# Tuning a nanobody against a STAS/SEC14 domain protein

The target is a STAS/SEC14 domain-containing protein from Rhodobacterales: MSVDFRILPRRGLVYIRYDGLATVRDSLAAFDRYARHPDCRPGQKQLVDLSRITAYDRDFPKLFELQARKADVFMAEGAQTLVMYYAPTKITQEIAHLVERSWEPFPAVVALVQANEADALALLGQKETSFEELLAAAV

The starting binder is a 116-residue nanobody: QVQLQESGGGLVQPGGSLRLSCAASGDTRGIILIGWYRQSPGKQRELVATISDDGSTFHVYSVKGRFTISRENAKNAWYLQMNSLKPEDTGVYYCHAFTEDFDSSWGQGTQVTVSS

Co-folded model of the target and the binder:
Amino acid sequence: MSVDFRILPRRGLVYIRYDGLATVRDSLAAFDRYARHPDCRPGQKQLVDLSRITAYDRDFPKLFELQARKADVFMAEGAQTLVMYYAPTKITQEIAHLVERSWEPFPAVVALVQANEADALALLGQKETSFEELLAAAV
Amino acid sequence: QVQLQESGGGLVQPGGSLRLSCAASGDTRGIILIGWYRQSPGKQRELVATISDDGSTFHVYSVKGRFTISRENAKNAWYLQMNSLKPEDTGVYYCHAFTEDFDSSWGQGTQVTVSS
């Protein structure tokens, strides 16, 4: 699977990591698994690690279907959701720009882009300064 | 820049029908996706349906089977046929365009009120 996730329930946080070719089809499949997960909760902050992406598809119709399905889960019970895209490279900045703009119709989603792990974590209210540190400390 | 104008809203009884129209003008060649969104009183704006430039459609579960998004082939116009309307469908309906440059354009909205 080119994308996987780990829920950190006590932090109200989900860590998502892409690897290699990022496709909207794989994103839909991963999201379906998250939405069915017993620890899935509305308003969980989404930390999306794009750093290992080497290529991506441009399936815009499926992208908006994906964002609408995410919005249904994220906005449940009136929740607002923070989505942080970690995008340290030129290709990941391109992806982050696209997905950030795709959230414009969905006002309950606040999308942010950072190129630095510590800055991304600080904006998510986490004390750790690297994803490795975060994931090692998670309970 | 794309400009959008909605029309076709109004007051209708439960079980009734309305057809919303969205007309686009300006630089319309870059439109890759058209969406209908609605904002009900006291709620945030939500997606209703989309149609892509290849004709693929998506409808959210709450309207599937009752609403149909479609495209006027010879014009820059799109429609939302709304059947079996419920009071829960009351709200302002907005047309949205997403372009290949990742820009969004919104219409002004048209009011739909479903009440007896």

The site is largely helical. It presents the target's hydrophobic F60, P61, F64 and L98, the polar or charged E65, H97, R101 and E104, and loop residues including R58, P105 and F106.

Residues are numbered sequentially along each chain, not by an antibody scheme. All structures and binding outcomes here are computational estimates, and none has been measured. Each mutant is made from, and compared with, the best design so far, called the incumbent.

## 1. F58A, F98W and S104H

What follows from shrinking a CDR2 side chain and enlarging two in CDR3?

Prediction: The mutant is computed to be strongly unfavorable. In the starting binder, F58 rests against the target's E65, S104 hydrogen-bonds to its E104, and F98 nestles among its F60, F64, L98 and R101. Tryptophan may be too bulky there, but the mutant cannot be placed reliably, so the cause is uncertain.

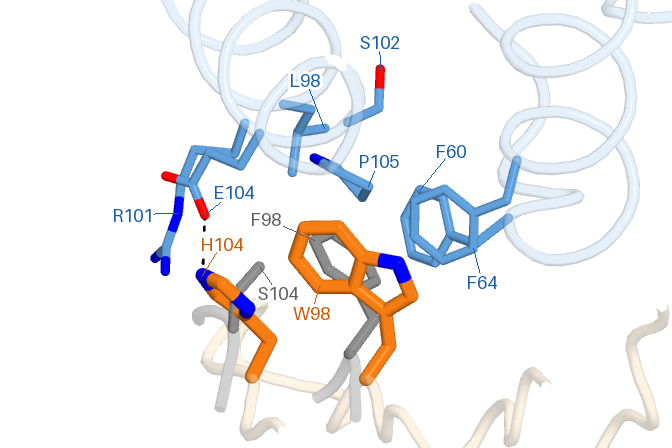
F98W and S104H near the target's F60, F64, L98, R101 and E104, with old side chains gray, new ones orange and target residues blue. Only one of the repeated predictions is pictured each time, with dashes for its possible hydrogen bonds; only those that persist from model to model count as bonds in the text.

## 2. E100D and F102P

How does CDR3 fare with a shorter acid and a proline?

Prediction: This pair is predicted to boost binding and becomes the incumbent. The binder's F102 lay against the target's F60, H97, L98 and R101, with a backbone hydrogen bond to R101. Proline only grazes R101, while D100 brushes the target's R58 and R101, where glutamate made no lasting contact.

Elsewhere, the binder's H96 gains a hydrogen bond to the target's E104, and its L47 and S56 reach F106 and P61, but its D103 loses a salt bridge to R101. Proline may stiffen the loop helpfully, though the contacts do not clearly explain the gain.

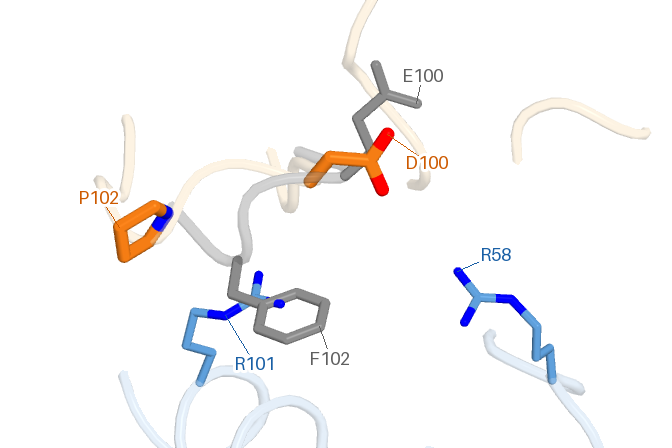
F102P and E100D beside the target's R58 and R101, with the old binder laid onto the new pose.

## 3. S52G and F98L

Can CDR2 position 52 and CDR3 position 98 take smaller residues?

Prediction: Together they are predicted to diminish binding sharply. Glycine keeps only a trace of serine's contact with the target's P61. The binder's F98 touched the target's F60, F64, R101 and S102, whereas leucine reaches just F64. A flat aromatic ring probably fills this hydrophobic patch better, although glycine may share the blame.

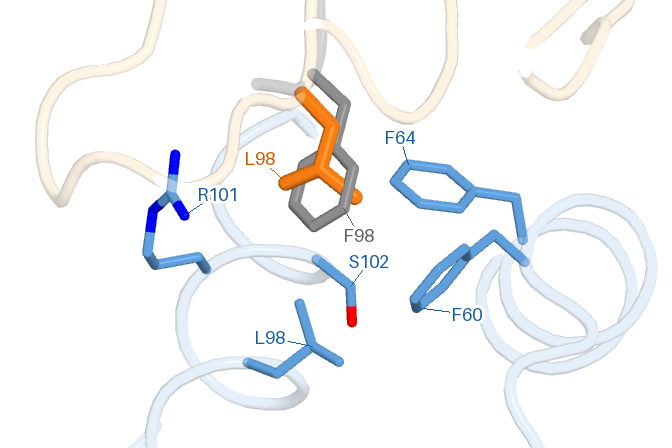
F98L among the target's F60, F64, L98, R101 and S102.

## 4. I32L, P102Y and S104H

What do leucine in CDR1 and two aromatic rings in CDR3 bring?

Prediction: The computed effect is about neutral, and the incumbent stays. The binder's L32 meets the target's F60, as isoleucine did. Y102 covers the target's F60, H97, L98 and R101 and hydrogen-bonds to R58 and R101. H104 spreads across the target's F64, R101, E104 and P105, where serine only skimmed E104. The D103 salt bridge returns, but lost contacts with the target's M75, F106 and P61 may offset these gains.

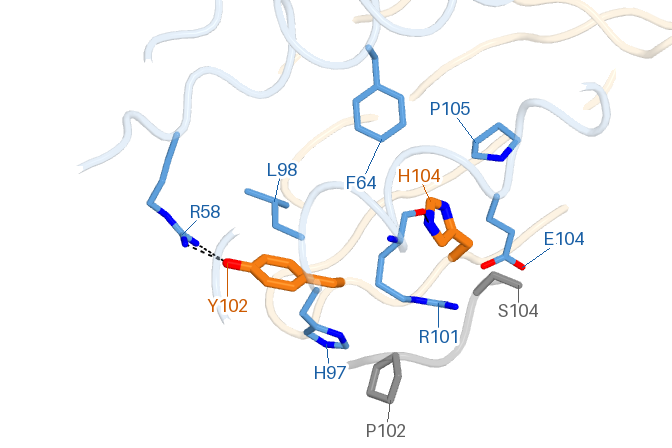
S104H and P102Y with the target's R58, F64, H97, L98, R101, E104 and P105.

## 5. L33Y, F98M and S104H

What if CDR1 gains a ring while CDR3 loses one and gains another?

Prediction: Binding is predicted to diminish greatly, and no dependable pose emerges. The binder's L33 and F98 both leaned on the target's F60 and F64. Tyrosine may crowd that surface, and flexible methionine may fit it less well than a ring. S104H, tolerated in mutant 4, is a less likely culprit.

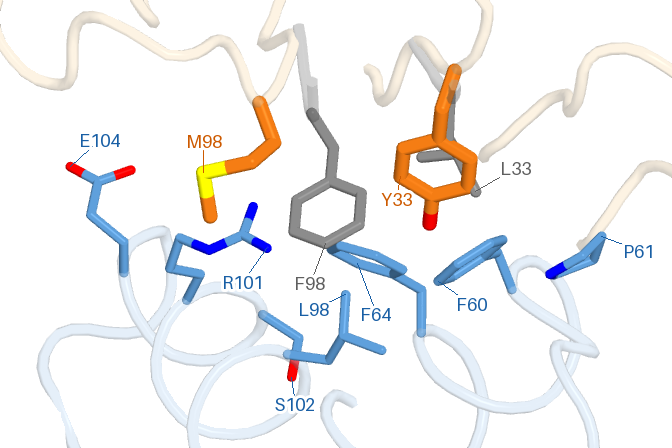
F98M and L33Y near the target's F60, P61, F64, L98 and R101, with the mutant laid onto the earlier pose.

## 6. S52L, F98L and S104R

How does the binder respond to two larger residues in place of serines, plus leucine at 98?

Prediction: The combination is computed to be highly unfavorable, and its placement is unresolved. Leucine at CDR2 position 52 may be too large beside the target's P61, and CDR3 again loses the ring that met F60 and F64. The binder's R104 could pair with the target's E104, but could also be repelled by R101.

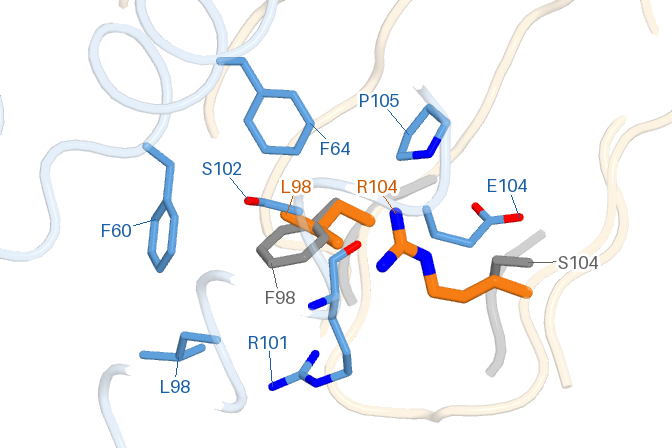
F98L and S104R near the target's F60, F64, R101 and E104, with the mutant laid onto the earlier pose.

## 7. I32L and P102Y

What do these CDR1 and CDR3 mutations do without S104H?

Prediction: Predicted binding is essentially unchanged, so the incumbent remains. L32 keeps the contact with the target's F60, and Y102 makes the same contacts as in mutant 4. The D103 salt bridge re-forms, while the binder's H96 and T99 lose hydrogen bonds to the target's E104 and R101. Since mutant 4 fares similarly, S104H makes little apparent difference in this background.

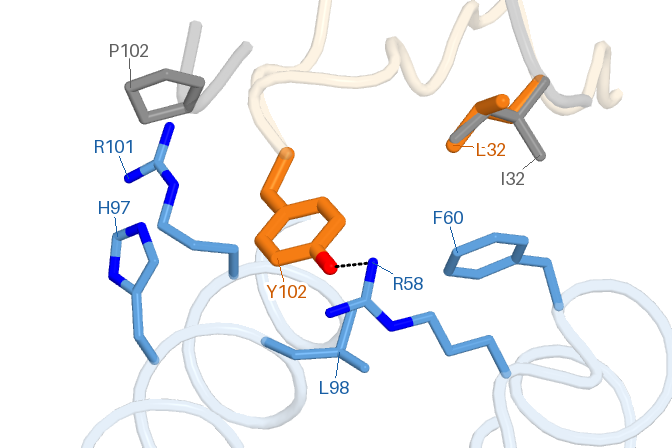
P102Y and I32L with the target's R58, F60, H97, L98 and R101, the old binder laid onto the new pose.

## 8. I32L, D100E and P102Y

What happens when the same pair comes with glutamate at CDR3 position 100?

Prediction: This mutant is computed to be favorable and takes over as incumbent. L32 sits against the target's F60. Y102 lies along F60, H97, L98 and R101 with a backbone hydrogen bond to R101, and the D103 salt bridge is restored.

Only D100E separates this from mutant 7, so glutamate appears preferable alongside L32 and Y102. The contacts do not show why: E100 has no stable partner on the target, and Y102 lacks its bond to R58.

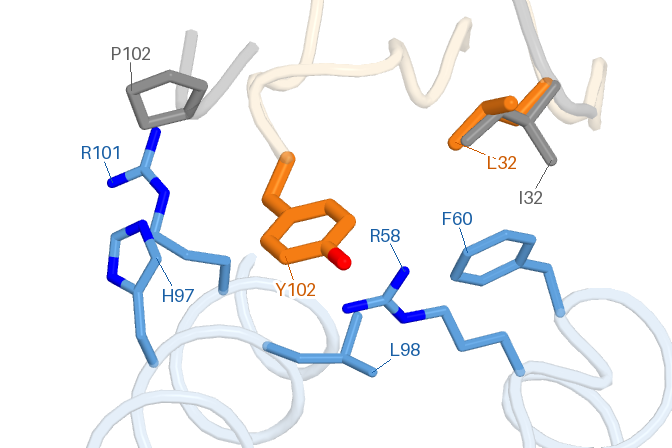
P102Y and I32L beside the target's R58, F60, H97, L98 and R101, with the old binder laid onto the new pose.

## 9. L32W and F98M

Can an aromatic ring in CDR1 stand in for one in CDR3?

Prediction: The exchange is predicted to diminish binding severely and yields no trustworthy pose. The binder's L32 and F98 both touched the target's F60, with F98 also reaching F64, L98 and R101. Tryptophan may overfill the space by F60, and methionine lacks phenylalanine's broad face. Either could be responsible.

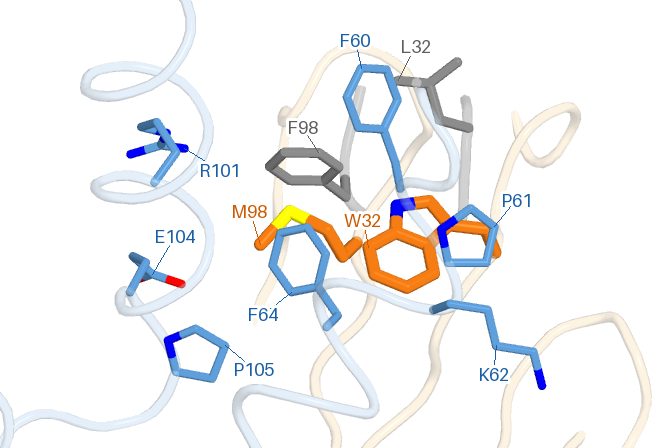
F98M and L32W near the target's F60, P61, K62, F64 and R101.

## 10. S56K, F58V and S104H

How do lysine and valine in CDR2 combine with histidine in CDR3?

Prediction: The trio is predicted to boost binding and is the new incumbent. The binder's K56 lightly touches the target's P61, which serine did not, and V58 adds P61 to the E65 contact that phenylalanine made. H104 trades serine's hydrogen bond to the target's E104 for one to the R101 backbone, and lies across F64, R101, E104 and P105.

Its ring plausibly suits this partly greasy, partly charged surface, though Y102 loses touch with the target's F60. S104H was about neutral earlier, so no single mutation can be credited.

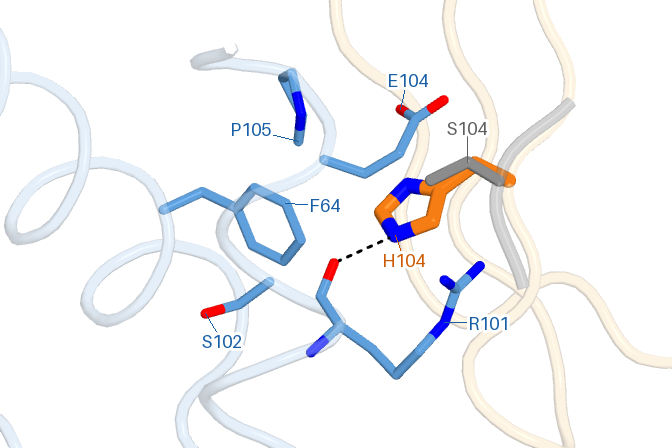
S104H among the target's F64, R101, S102, E104 and P105.

## 11. F98L and D101E

What comes of two chemically conservative changes in CDR3?

Prediction: They are computed to be very unfavorable, leaving the pose uncertain. The binder's D101 only brushed the target's H97, whereas F98 engaged F60, F64 and L98. Losing the ring is the likelier cause, though the longer acid could also disturb the loop.

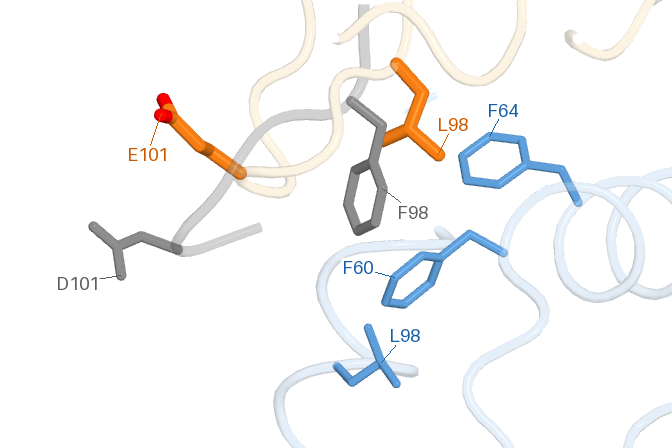
F98L and D101E with the target's F60, F64 and L98.

## 12. L33A, T50P and Y102L

What is the effect of one nonpolar substitution in each CDR?

Prediction: A large drop in binding is predicted. In CDR1, alanine keeps leucine's contact with the target's P61 but loses F60 and F64. In CDR2, proline skims P61 as threonine did, yet may strain the strand. In CDR3, L102 retains the contacts with the target's H97, L98 and R101, but has no hydroxyl for the bond that the incumbent's tyrosine makes to R58. Uncovering F60 and F64 is one plausible cost among several.

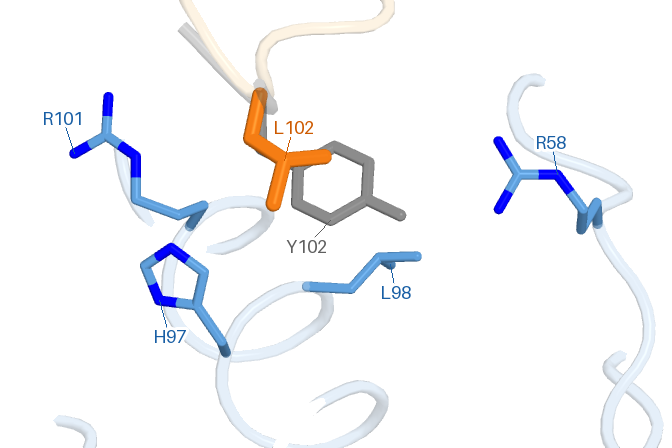
Y102L beside the target's R58, H97, L98 and R101.

## 13. I34M and H104N

How do methionine in CDR1 and asparagine in CDR3 perform?

Prediction: The pair is computed to be unfavorable. Neither residue at binder position 34 holds a contact with the target. N104 keeps the hydrogen bond to the target's R101 backbone and adds one to E104, but gives up histidine's packing against F64, R101 and P105. The framework also gains hydrogen bonds. This suggests that coverage matters more here than extra polar bonds, though M34 could act indirectly.

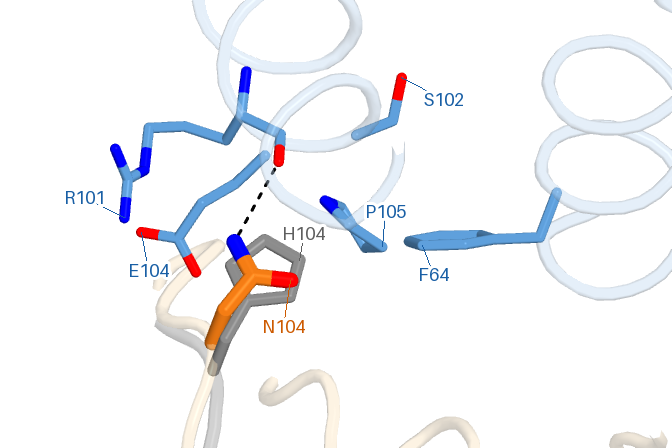
H104N with the target's F64, R101, S102, E104 and P105.

## 14. L33S, F98G and D101E

What if CDR1 takes a serine, and CDR3 a glycine and a longer acid?

Prediction: These mutations are predicted to diminish binding steeply, and no credible complex is modelled. The binder's L33 and F98 together covered the target's F60, P61, F64 and L98, which serine and glycine probably leave exposed. The role of D101E, near the target's H97, cannot be separated out.

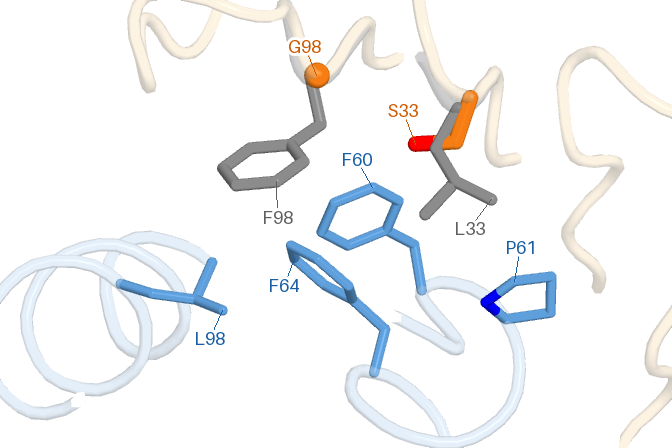
L33S and F98G near the target's F60, P61, F64 and L98, with the mutant laid onto the earlier pose.

## 15. L32E, L33I and S52E

How does the site receive acids in CDR1 and CDR2, along with an isomer of leucine?

Prediction: The result is computed to be strongly unfavorable, with no settled pose. The binder's L32 and S52 faced the target's F60 and P61, nonpolar residues that cannot compensate for a buried charge. Isoleucine branches closer to the backbone and may also fit F60, P61 and F64 less well than L33.

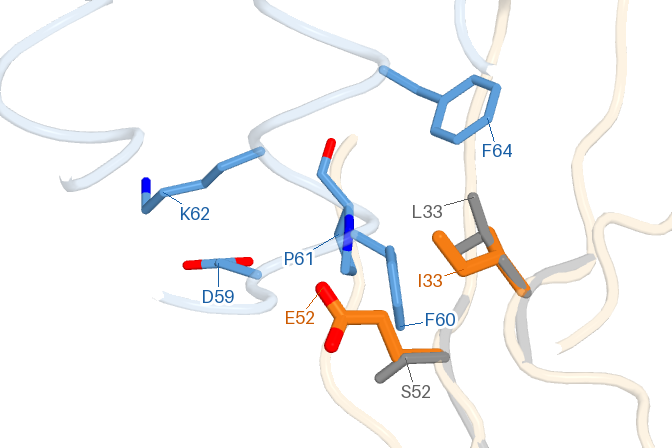
L33I and S52E near the target's D59, F60, P61, K62 and F64, with the mutant laid onto the earlier pose.

## The resulting design

Mutant 10 is the best overall, carrying I32L, S56K, F58V, F102Y and S104H relative to the start. It is predicted to bind far better than the starting nanobody, with a confidently modelled interface.

Its sequence is: QVQLQESGGGLVQPGGSLRLSCAASGDTRGILLIGWYRQSPGKQRELVATISDDGKTVHVYSVKGRFTISRENAKNAWYLQMNSLKPEDTGVYYCHAFTEDYDHSWGQGTQVTVSS

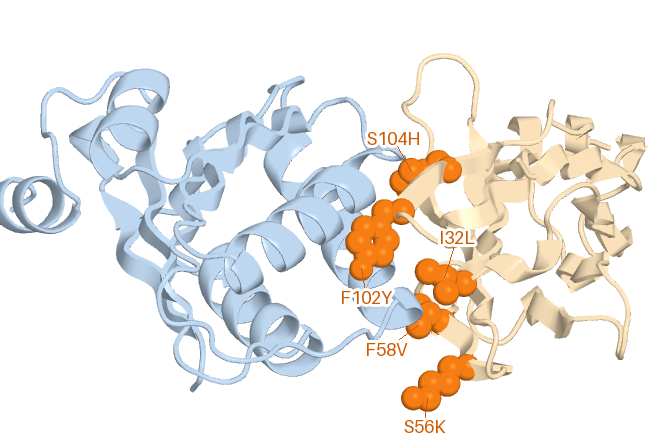
The final complex, with the target pale blue, the binder pale orange and side chains that differ from the start as orange spheres.

## What does this target want from a binder?

The predictions favor close hydrophobic coverage of the target's F60, P61, F64 and L98, chiefly by the binder's F98 and L33. Leucine or isoleucine suits binder position 32, while small S52 and V58 fit against P61.

Around the target's R101 and E104, they favor rings that also hydrogen-bond: the binder's Y102, accompanied by E100, and H104. Position 102 has some latitude, since proline also features in an improved design. The framework's Y37, R45 and W106 hold the target's P105 region throughout the move from starting to final interface.

The predictions argue against replacing F98, L33 or S52, or putting tryptophan or an acid at position 32. Every such mutant fares far worse, although each carries other mutations too. They also caution against chasing contacts alone, since added hydrogen bonds do not reliably raise predicted binding.